Mutations in a minibinder against very short patch repair endonuclease

The starting design is a 74-residue helical minibinder that lays its first two helices against a helix and a neighbouring loop of very short patch repair endonuclease from Pseudomonadota. All structures and effects on binding described here are computed, not measured.

Target sequence: MTDVHSKPVRRKNMKAVRAKNTKPELLVRKLLHGAGYRYRLHVKNLPGTPDIVLPKYKVVIFVHGCFWHMHDCALFRLPATRTDWWRQKLTENRLRSEAAEDFLRELGWRVVIVWECSLKGQAKLEPGDVLDKFTSWLSGSTSFLEIPESKFSSLI

Starting binder sequence: QESEREILKEILRQLRAIAVAIQQLLDESAASGDSSLSKKERKALRKILRALAKVIKEIIDILYGGDDDDDYDQ

Computed backbone of the complex, before any changes:
Amino acid sequence: MTDVHSKPVRRKNMKAVRAKNTKPELLVRKLLHGAGYRYRLHVKNLPGTPDIVLPKYKVVIFVHGCFWHMHDCALFRLPATRTDWWRQKLTENRLRSEAAEDFLRELGWRVVIVWECSLKGQAKLEPGDVLDKFTSWLSGSTSFLEIPESKFSSLI
Amino acid sequence: QESEREILKEILRQLRAIAVAIQQLLDESAASGDSSLSKKERKALRKILRALAKVIKEIIDILYGGDDDDDYDQ
Repeated sequence: MTDVHSKPVRRKNMKAVRAKNTKPELLVRKLLHGAGYRYRLHVKNLPGTPDIVLPKYKVVIFVHGCFWHMHDCALFRLPATRTDWWRQKLTENRLRSEAAEDFLRELGWRVVIVWECSLKGQAKLEPGDVLDKFTSWLSGSTSFLEIPESKFSSLI
Repeated sequence: QESEREILKEILRQLRAIAVAIQQLLDESAASGDSSLSKKERKALRKILRALAKVIKEIIDILYGGDDDDDYDQ
């Protein structure tokens, strides 16, 4: 059932930790490094503080957690308790991220979203496929990429 | 309340438009041999653009709830 015990030690140790260097983020960095891309990490003077920046290509990469960004995939399910609170919290987080991403594109950056579900879970892609999607897109001219591809981006 | 949020959204839109205009000026200066902007002036404009991006971030955080932990750098 539910854990009815709350311990002072757990409360003391629940200091929030920034979502940097997540396991999915480290995997993406490994893919880029192995392919010979040069990148910088967590450049704080850019909107949204992108996880990975490739200055040579004017590209930023966000490695998004599917829960925190309400991604339409198997890794996101709205919590059954405090549902309205979570809906608002996650919606505001998604809007905040989208505003930063839109601003980056207005400034001439090309923006890549790598969703957590592309890197783990039932629908994960092979790492080589993730890299191939990125590399193929990089040679094109569009300013936005999602991995996995959004169903809306595939419509005409 | 809701009108205040709409005012903040409008402020955000205007600040973003200013930032884009500065970026466009820098881009045109880099592409043109006839640019009137000096190297020092371009550097100053880049500093202004970075500062403006930080102001824009703060307004986005007001509108959409900033992460309480974004001052931790781990």

On binder helix 1, R16 and A19 rest against target F103, R16 forms a salt bridge with target E106, V20 touches the same glutamate, and Q23 meets target L107. On binder helix 2, R50 contacts target N45, I56 target F103, I60 target R96 and A99, and Y64 target L95 and R96. The backbone of binder G65 hydrogen-bonds to target R96, and Y72 on binder helix 3 reaches target K15. This design is the first baseline, and mutations carry forward only when a variant replaces the baseline.

Variant 1. R16Y+D61E greatly reduces predicted binding. In the baseline, binder R16 covers target F103 and pairs with target E106, while binder D61 only grazes target R96. The variant has no reliable placement. Tyrosine cannot keep the salt bridge, a plausible cost, but the two mutations are not separated.

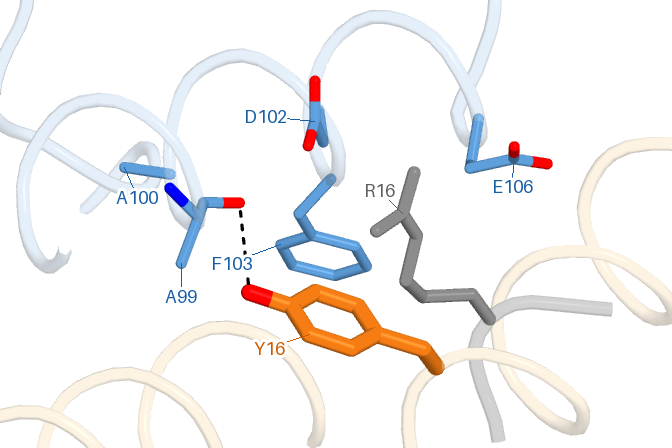
R16Y beside target F103 and E106, with the old side chain gray, the new one orange and target residues blue. Only one of the repeated predictions is pictured each time, with dashes for its possible hydrogen bonds; the description keeps to bonds found in a majority of the models.

Variant 2. With D70F+Y72A, predicted binding is essentially unchanged. The binder shifts, and its previously unengaged position 70 sets a phenylalanine against target M14, W68, W85, W86 and K89, a largely nonpolar patch suited to a ring. Binder D67 gains a salt bridge to target R96, while A72 loses hold of target K15. Gains and losses may cancel, and the baseline stays.

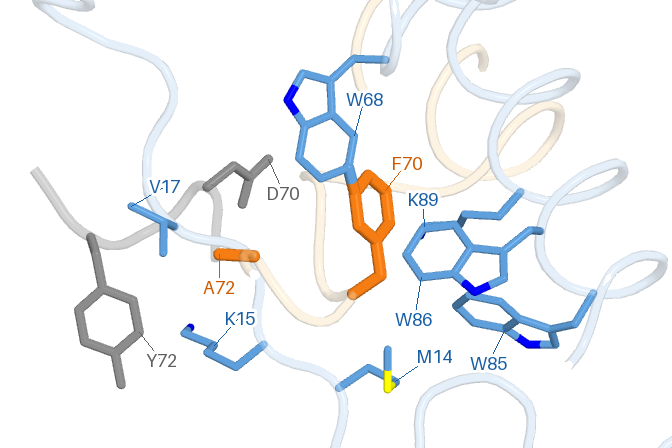
D70F and Y72A with target M14, K15, W68, W85, W86 and K89.

Variant 3. I60Y+Y72L gives much lower predicted affinity. Binder I60 had fitted against target R96 and A99, and binder Y72 against target K15, but the new contacts are too uncertain to read. A tyrosine may be too bulky where helix 2 meets the target.

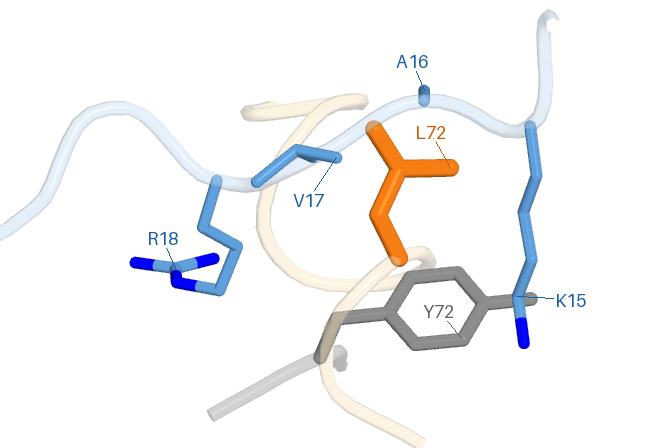
Y72L near target K15, A16, V17 and R18.

Variant 4. For I56K+D70Q+D73S, predicted binding is sharply reduced, and no dependable complex emerges. Neither binder aspartate had a steady partner, whereas binder I56 lay against target F103. Suspicion therefore falls on the new positive charge beside that ring, although the acidic tail also loses charge.

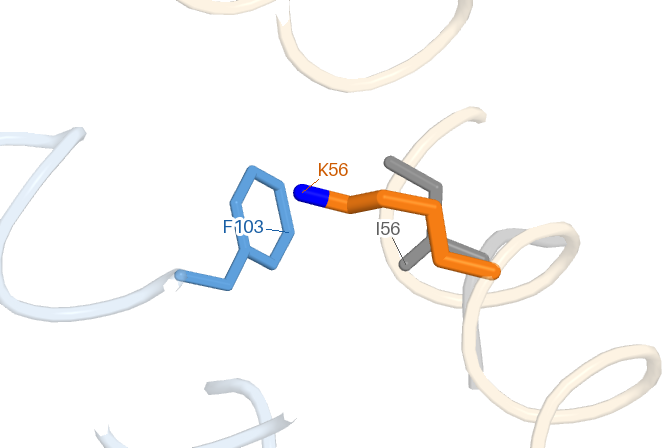
I56K beside target F103.

Variant 5. A53I+D67S+Y72L greatly improves predicted binding. On binder helix 2, A53 scarcely reached the target, but the larger I53 packs against target P47 and F103. The binder shifts, and its K57 now lies along target P47 and hydrogen-bonds to the backbone of target K44 and L46. Binder L72 keeps the contact with target K15, S67 has no steady partner, and G65 loses its bond to target R96. Filling the space between the target's loop and helix is a likely explanation, though no mutation is isolated. All three carry forward as the new baseline.

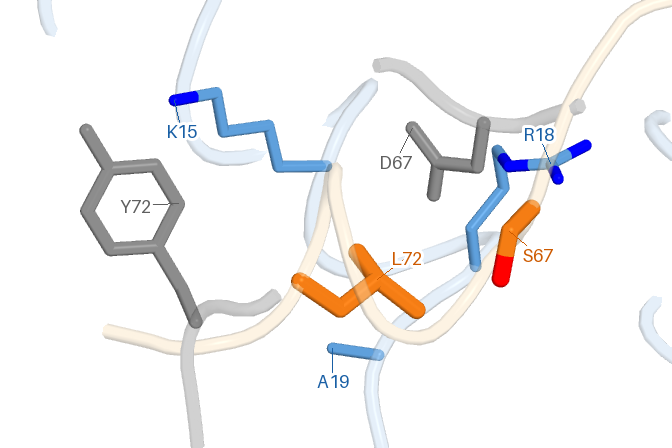
D67S and Y72L with target K15, R18 and A19.

Variant 6. V20S+Q23W+G66Y leaves predicted affinity far below the new baseline. Binder V20 and Q23 had rested on target E106 and L107, and the backbone of binder G66 had bonded to target R96. Without a trustworthy pose, lost packing, added bulk and a less flexible loop all remain possible causes.

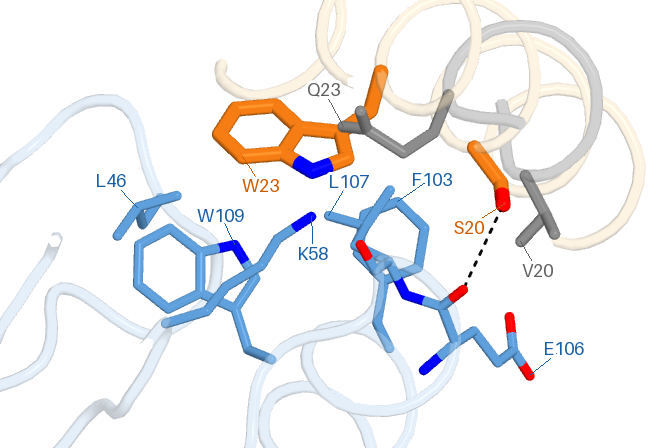
V20S and Q23W with target F103, E106, L107 and W109.

Variant 7. With A19S+G66I, predicted binding is reduced. Binder S19 still touches target F103, but brings a polar hydroxyl to a nonpolar ring. In the shifted complex, binder I66 lacks the glycine's backbone bond to target R96, and binder I60 leaves target A99. Either mutation could be responsible.

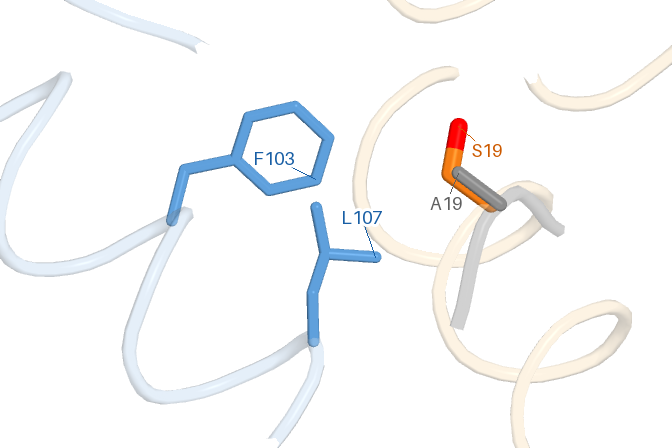
A19S beside target F103 and L107.

Variant 8. V20R+D69W leaves predicted affinity about the same. Binder R20 adds a salt bridge to the existing contact with target E106. Binder W69 trades the aspartate's salt bridge with target K20 for packing against target M14, V17 and K89. As the binder moves, its L72 reaches target M14 and its K57 loses a hydrogen bond to target T49. The exchanges seem to balance, and neither mutation is kept.

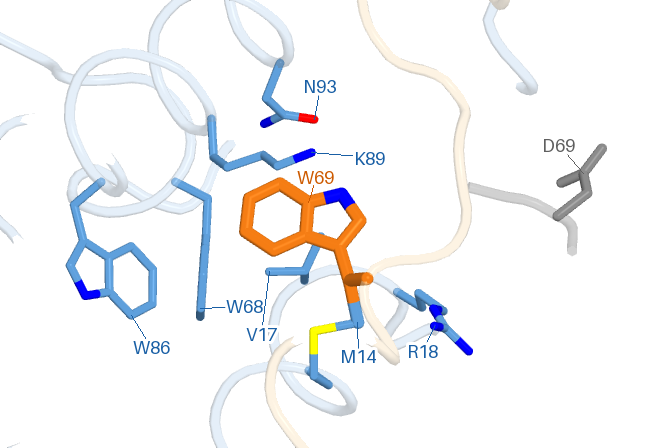
D69W with target M14, V17, W86 and K89.

Variant 9. A19F+Q23Y+I60V strongly reduces predicted binding. Binder F19 spans target F103 and L107, and binder Y23 adds a hydrogen bond to target W109. However, the smaller V60 no longer reaches target A99, binder I53 leaves target F103, and binder K57 loses its bonds to the target loop's backbone. The larger rings on helix 1 may lever helix 2 out of position.

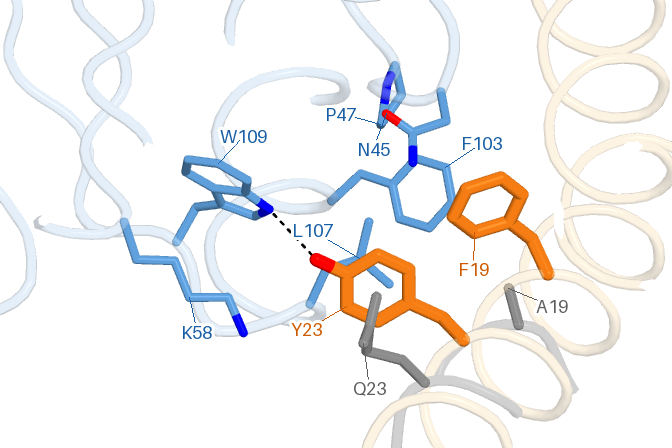
A19F and Q23Y with target F103, L107 and W109.

Variant 10. For Q23H+I60L+D68E, predicted affinity is much lower. Binder H23 stays against target L107 and adds a hydrogen bond to its backbone, binder Y64 gains target E92, and binder position 68 remains free. The visible loss is at binder L60, which only brushes target R96 and A99. These contacts do not explain so large a drop.

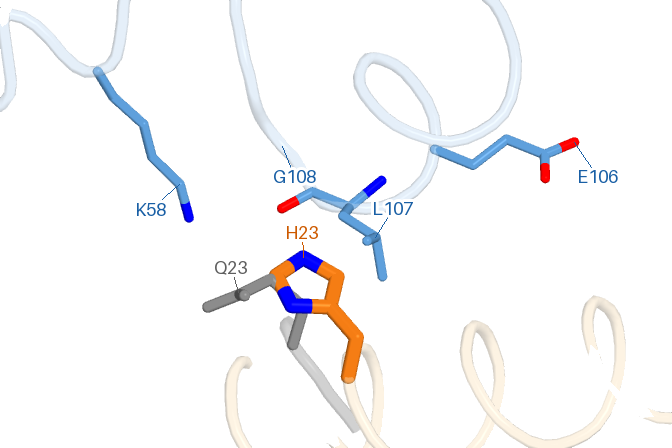
Q23H with target K58, E106, L107 and G108.

Variant 11. A19F+V20Q lowers predicted affinity steeply, and the binder cannot be placed with confidence. Its compact A19 and V20 had sat against target F103 and E106. As in variant 9, phenylalanine at binder position 19 may crowd the interface, though the glutamine could contribute.

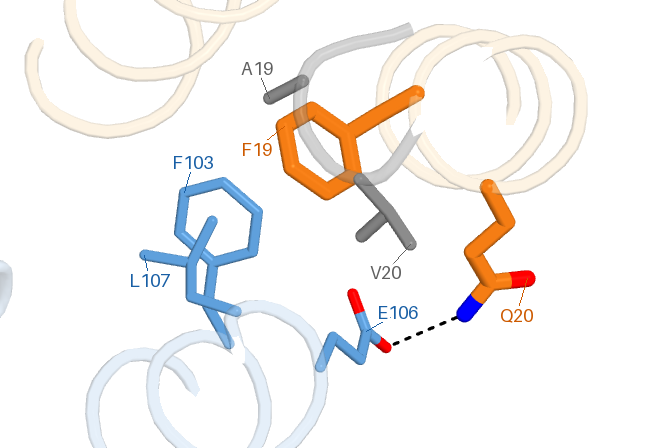
A19F and V20Q with target F103, E106 and L107.

Variant 12. With I53S+I56L+D68Q, predicted binding is heavily reduced. Both binder isoleucines had touched target F103, with I53 also meeting target P47, while binder D68 had no steady partner. The new arrangement is uncertain, but a small polar serine would probably replace that nonpolar packing poorly.

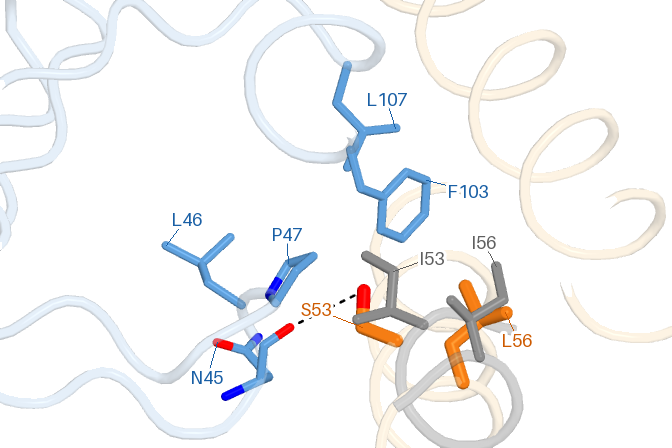
I53S and I56L with target N45, L46, P47 and F103.

Variant 13. D27W+G65Q gives far lower predicted affinity. Binder D27 hardly touched target K58, whereas W27 lies against target L107 and G108. Binder Q65, like the glycine, makes only glancing contacts around target E92 and R96. The contacts offer no clear cause, though the binder's loop may need glycine's backbone freedom.

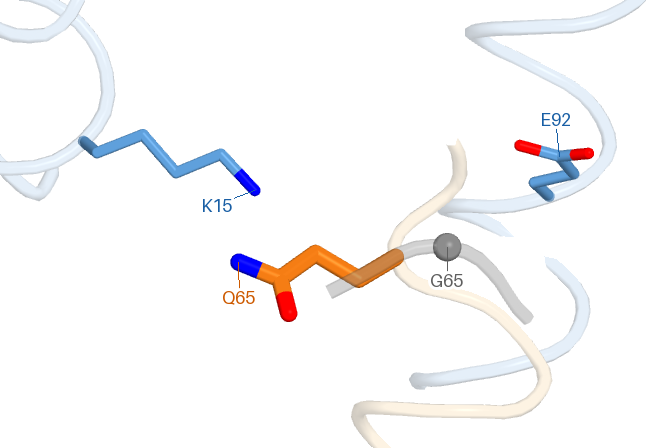
G65Q with target K15 and E92.

Variant 14. I53M+D71N reduces predicted binding. Binder M53 keeps target P47 but loses target F103, and in the shifted pose binder K57 gives up target K44, L46 and P47. Binder position 71 is unengaged before and after, which suggests that flexible methionine braces this site less well than branched isoleucine.

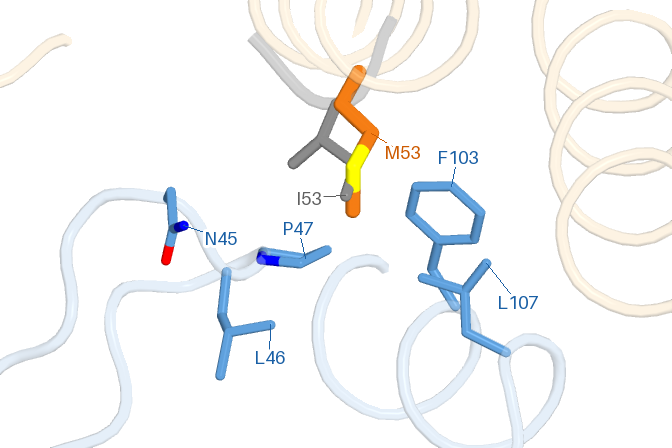
I53M with target N45, L46, P47 and F103.

Variant 15. For R16H+K57P+Y64M, predicted binding is severely reduced, with no credible pose. The mutations alter binder R16 at target F103 and E106, binder K57 at the target loop, and binder Y64 at target L95 and R96. Proline cannot donate lysine's hydrogen bonds and may distort helix 2, but its share of the loss is unknown.

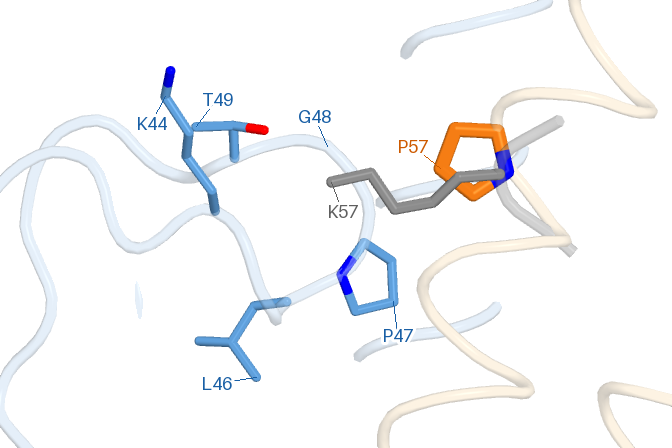
K57P with target K44, L46, P47, G48 and T49.

Variant 16. V20R+Y64K makes predicted affinity much lower and leaves the binder's position unresolved. Binder V20 had touched target E106, and binder Y64 target L95 and R96. Because V20R is tolerated in variant 8, the likelier cause is replacing the tyrosine ring with a positive charge beside target R96.

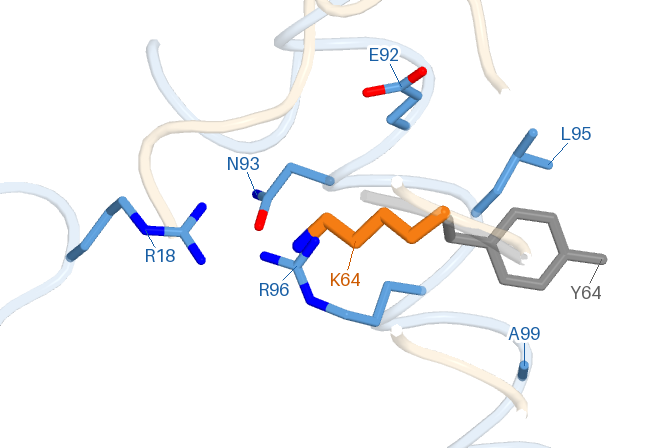
Y64K with target E92, L95, R96 and A99.

Variant 17. With I56E+I60L, predicted binding is improved. Binder E56 still lies against target F103, presumably through its methylene groups, and binder L60 keeps target R96 but not A99. The binder resettles so that its R16 hydrogen-bonds to the backbone of target A99 and its Y64 reaches target E92. I60L also appears in the much poorer variant 10, so the gain may depend on E56 or on the combination. Both mutations join the baseline.

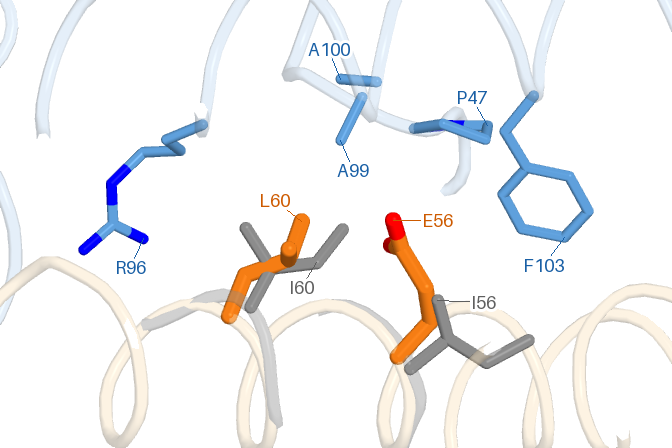
I56E and I60L with target R96, A99 and F103.

Variant 18. I53A+D69S greatly lowers predicted affinity. Binder I53 had spanned target N45, L46 and P47, of which alanine reaches only the proline. The binder shifts, and its K57 again loses target K44, L46 and P47. Binder position 69 has no steady contact either way, supporting the inference that isoleucine helps seat helix 2 against the target loop.

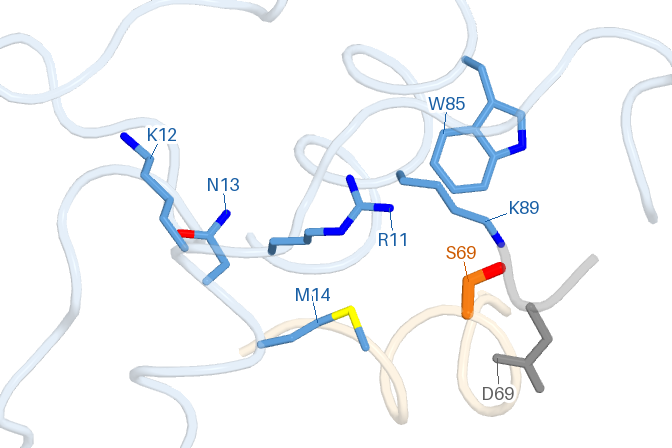
D69S with target R11, M14, W85 and K89.

Variant 19. Under R16Y+D61G, predicted binding is drastically reduced, and no reliable pose is found. Binder R16 had covered target F103 and bonded to the backbone of target A99, while binder D61 formed a salt bridge with target R96. Losing either polar link could matter, and glycine may also loosen helix 2.

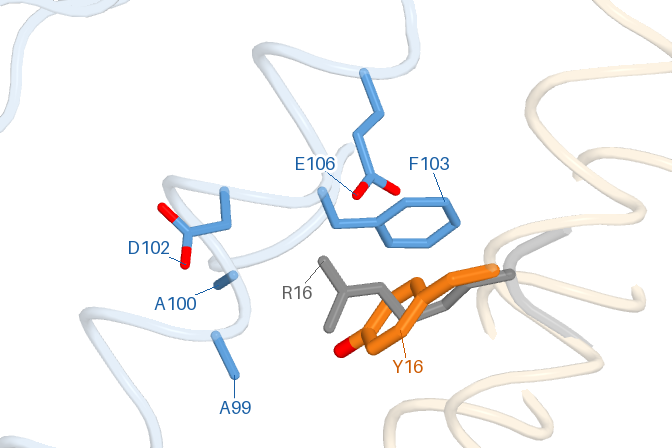
R16Y with target A99, F103 and E106.

The best design overall is variant 17, which carries A53I+I56E+I60L+D67S+Y72L and has much higher predicted affinity than the start.

Final binder sequence: QESEREILKEILRQLRAIAVAIQQLLDESAASGDSSLSKKERKALRKILRALIKVEKEILDILYGGSDDDDLDQ

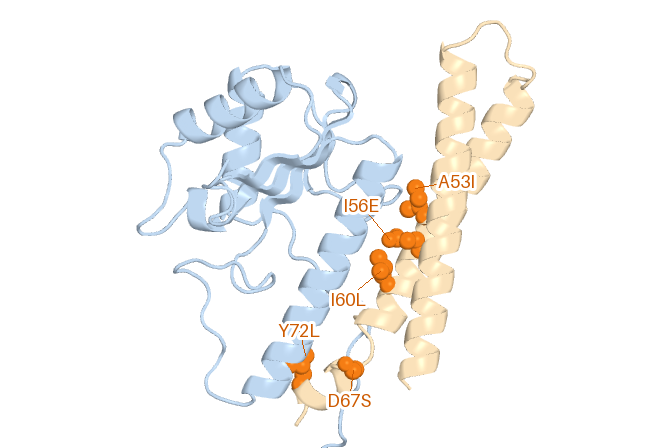
The final complex, with the target pale blue, the binder pale orange and side chains that differ from the start as orange spheres.

The predictions favor a binder that surrounds target F103 while holding both the target's K44 to T49 loop and its helix around R96. At the loop, they favor a branched hydrophobic isoleucine at binder position 53 and a lysine at 57 to donate hydrogen bonds, with R50 alongside. Around target F103, the preferred binder set is arginine at 16, a small alanine at 19, and glutamate at 56 paired with leucine at 60, while binder V20 and Q23 cover target E106 and L107. Target R96 is met by the binder's aliphatic L60, acidic D61 and aromatic Y64, and binder D68 pairs with target K89.

The predictions disfavor variants that put aromatic rings at binder positions 16, 19, 23 or 60, lysine at 56 or 64, or proline at 57, as well as those replacing I53 or the glycines at 65 and 66. These mutations all come in combinations, so each warning is an inference. Extra aromatic contacts from binder helix 3 bring no net predicted gain, and every variant modelled as losing binder K57's bonds to the target backbone has lower predicted affinity.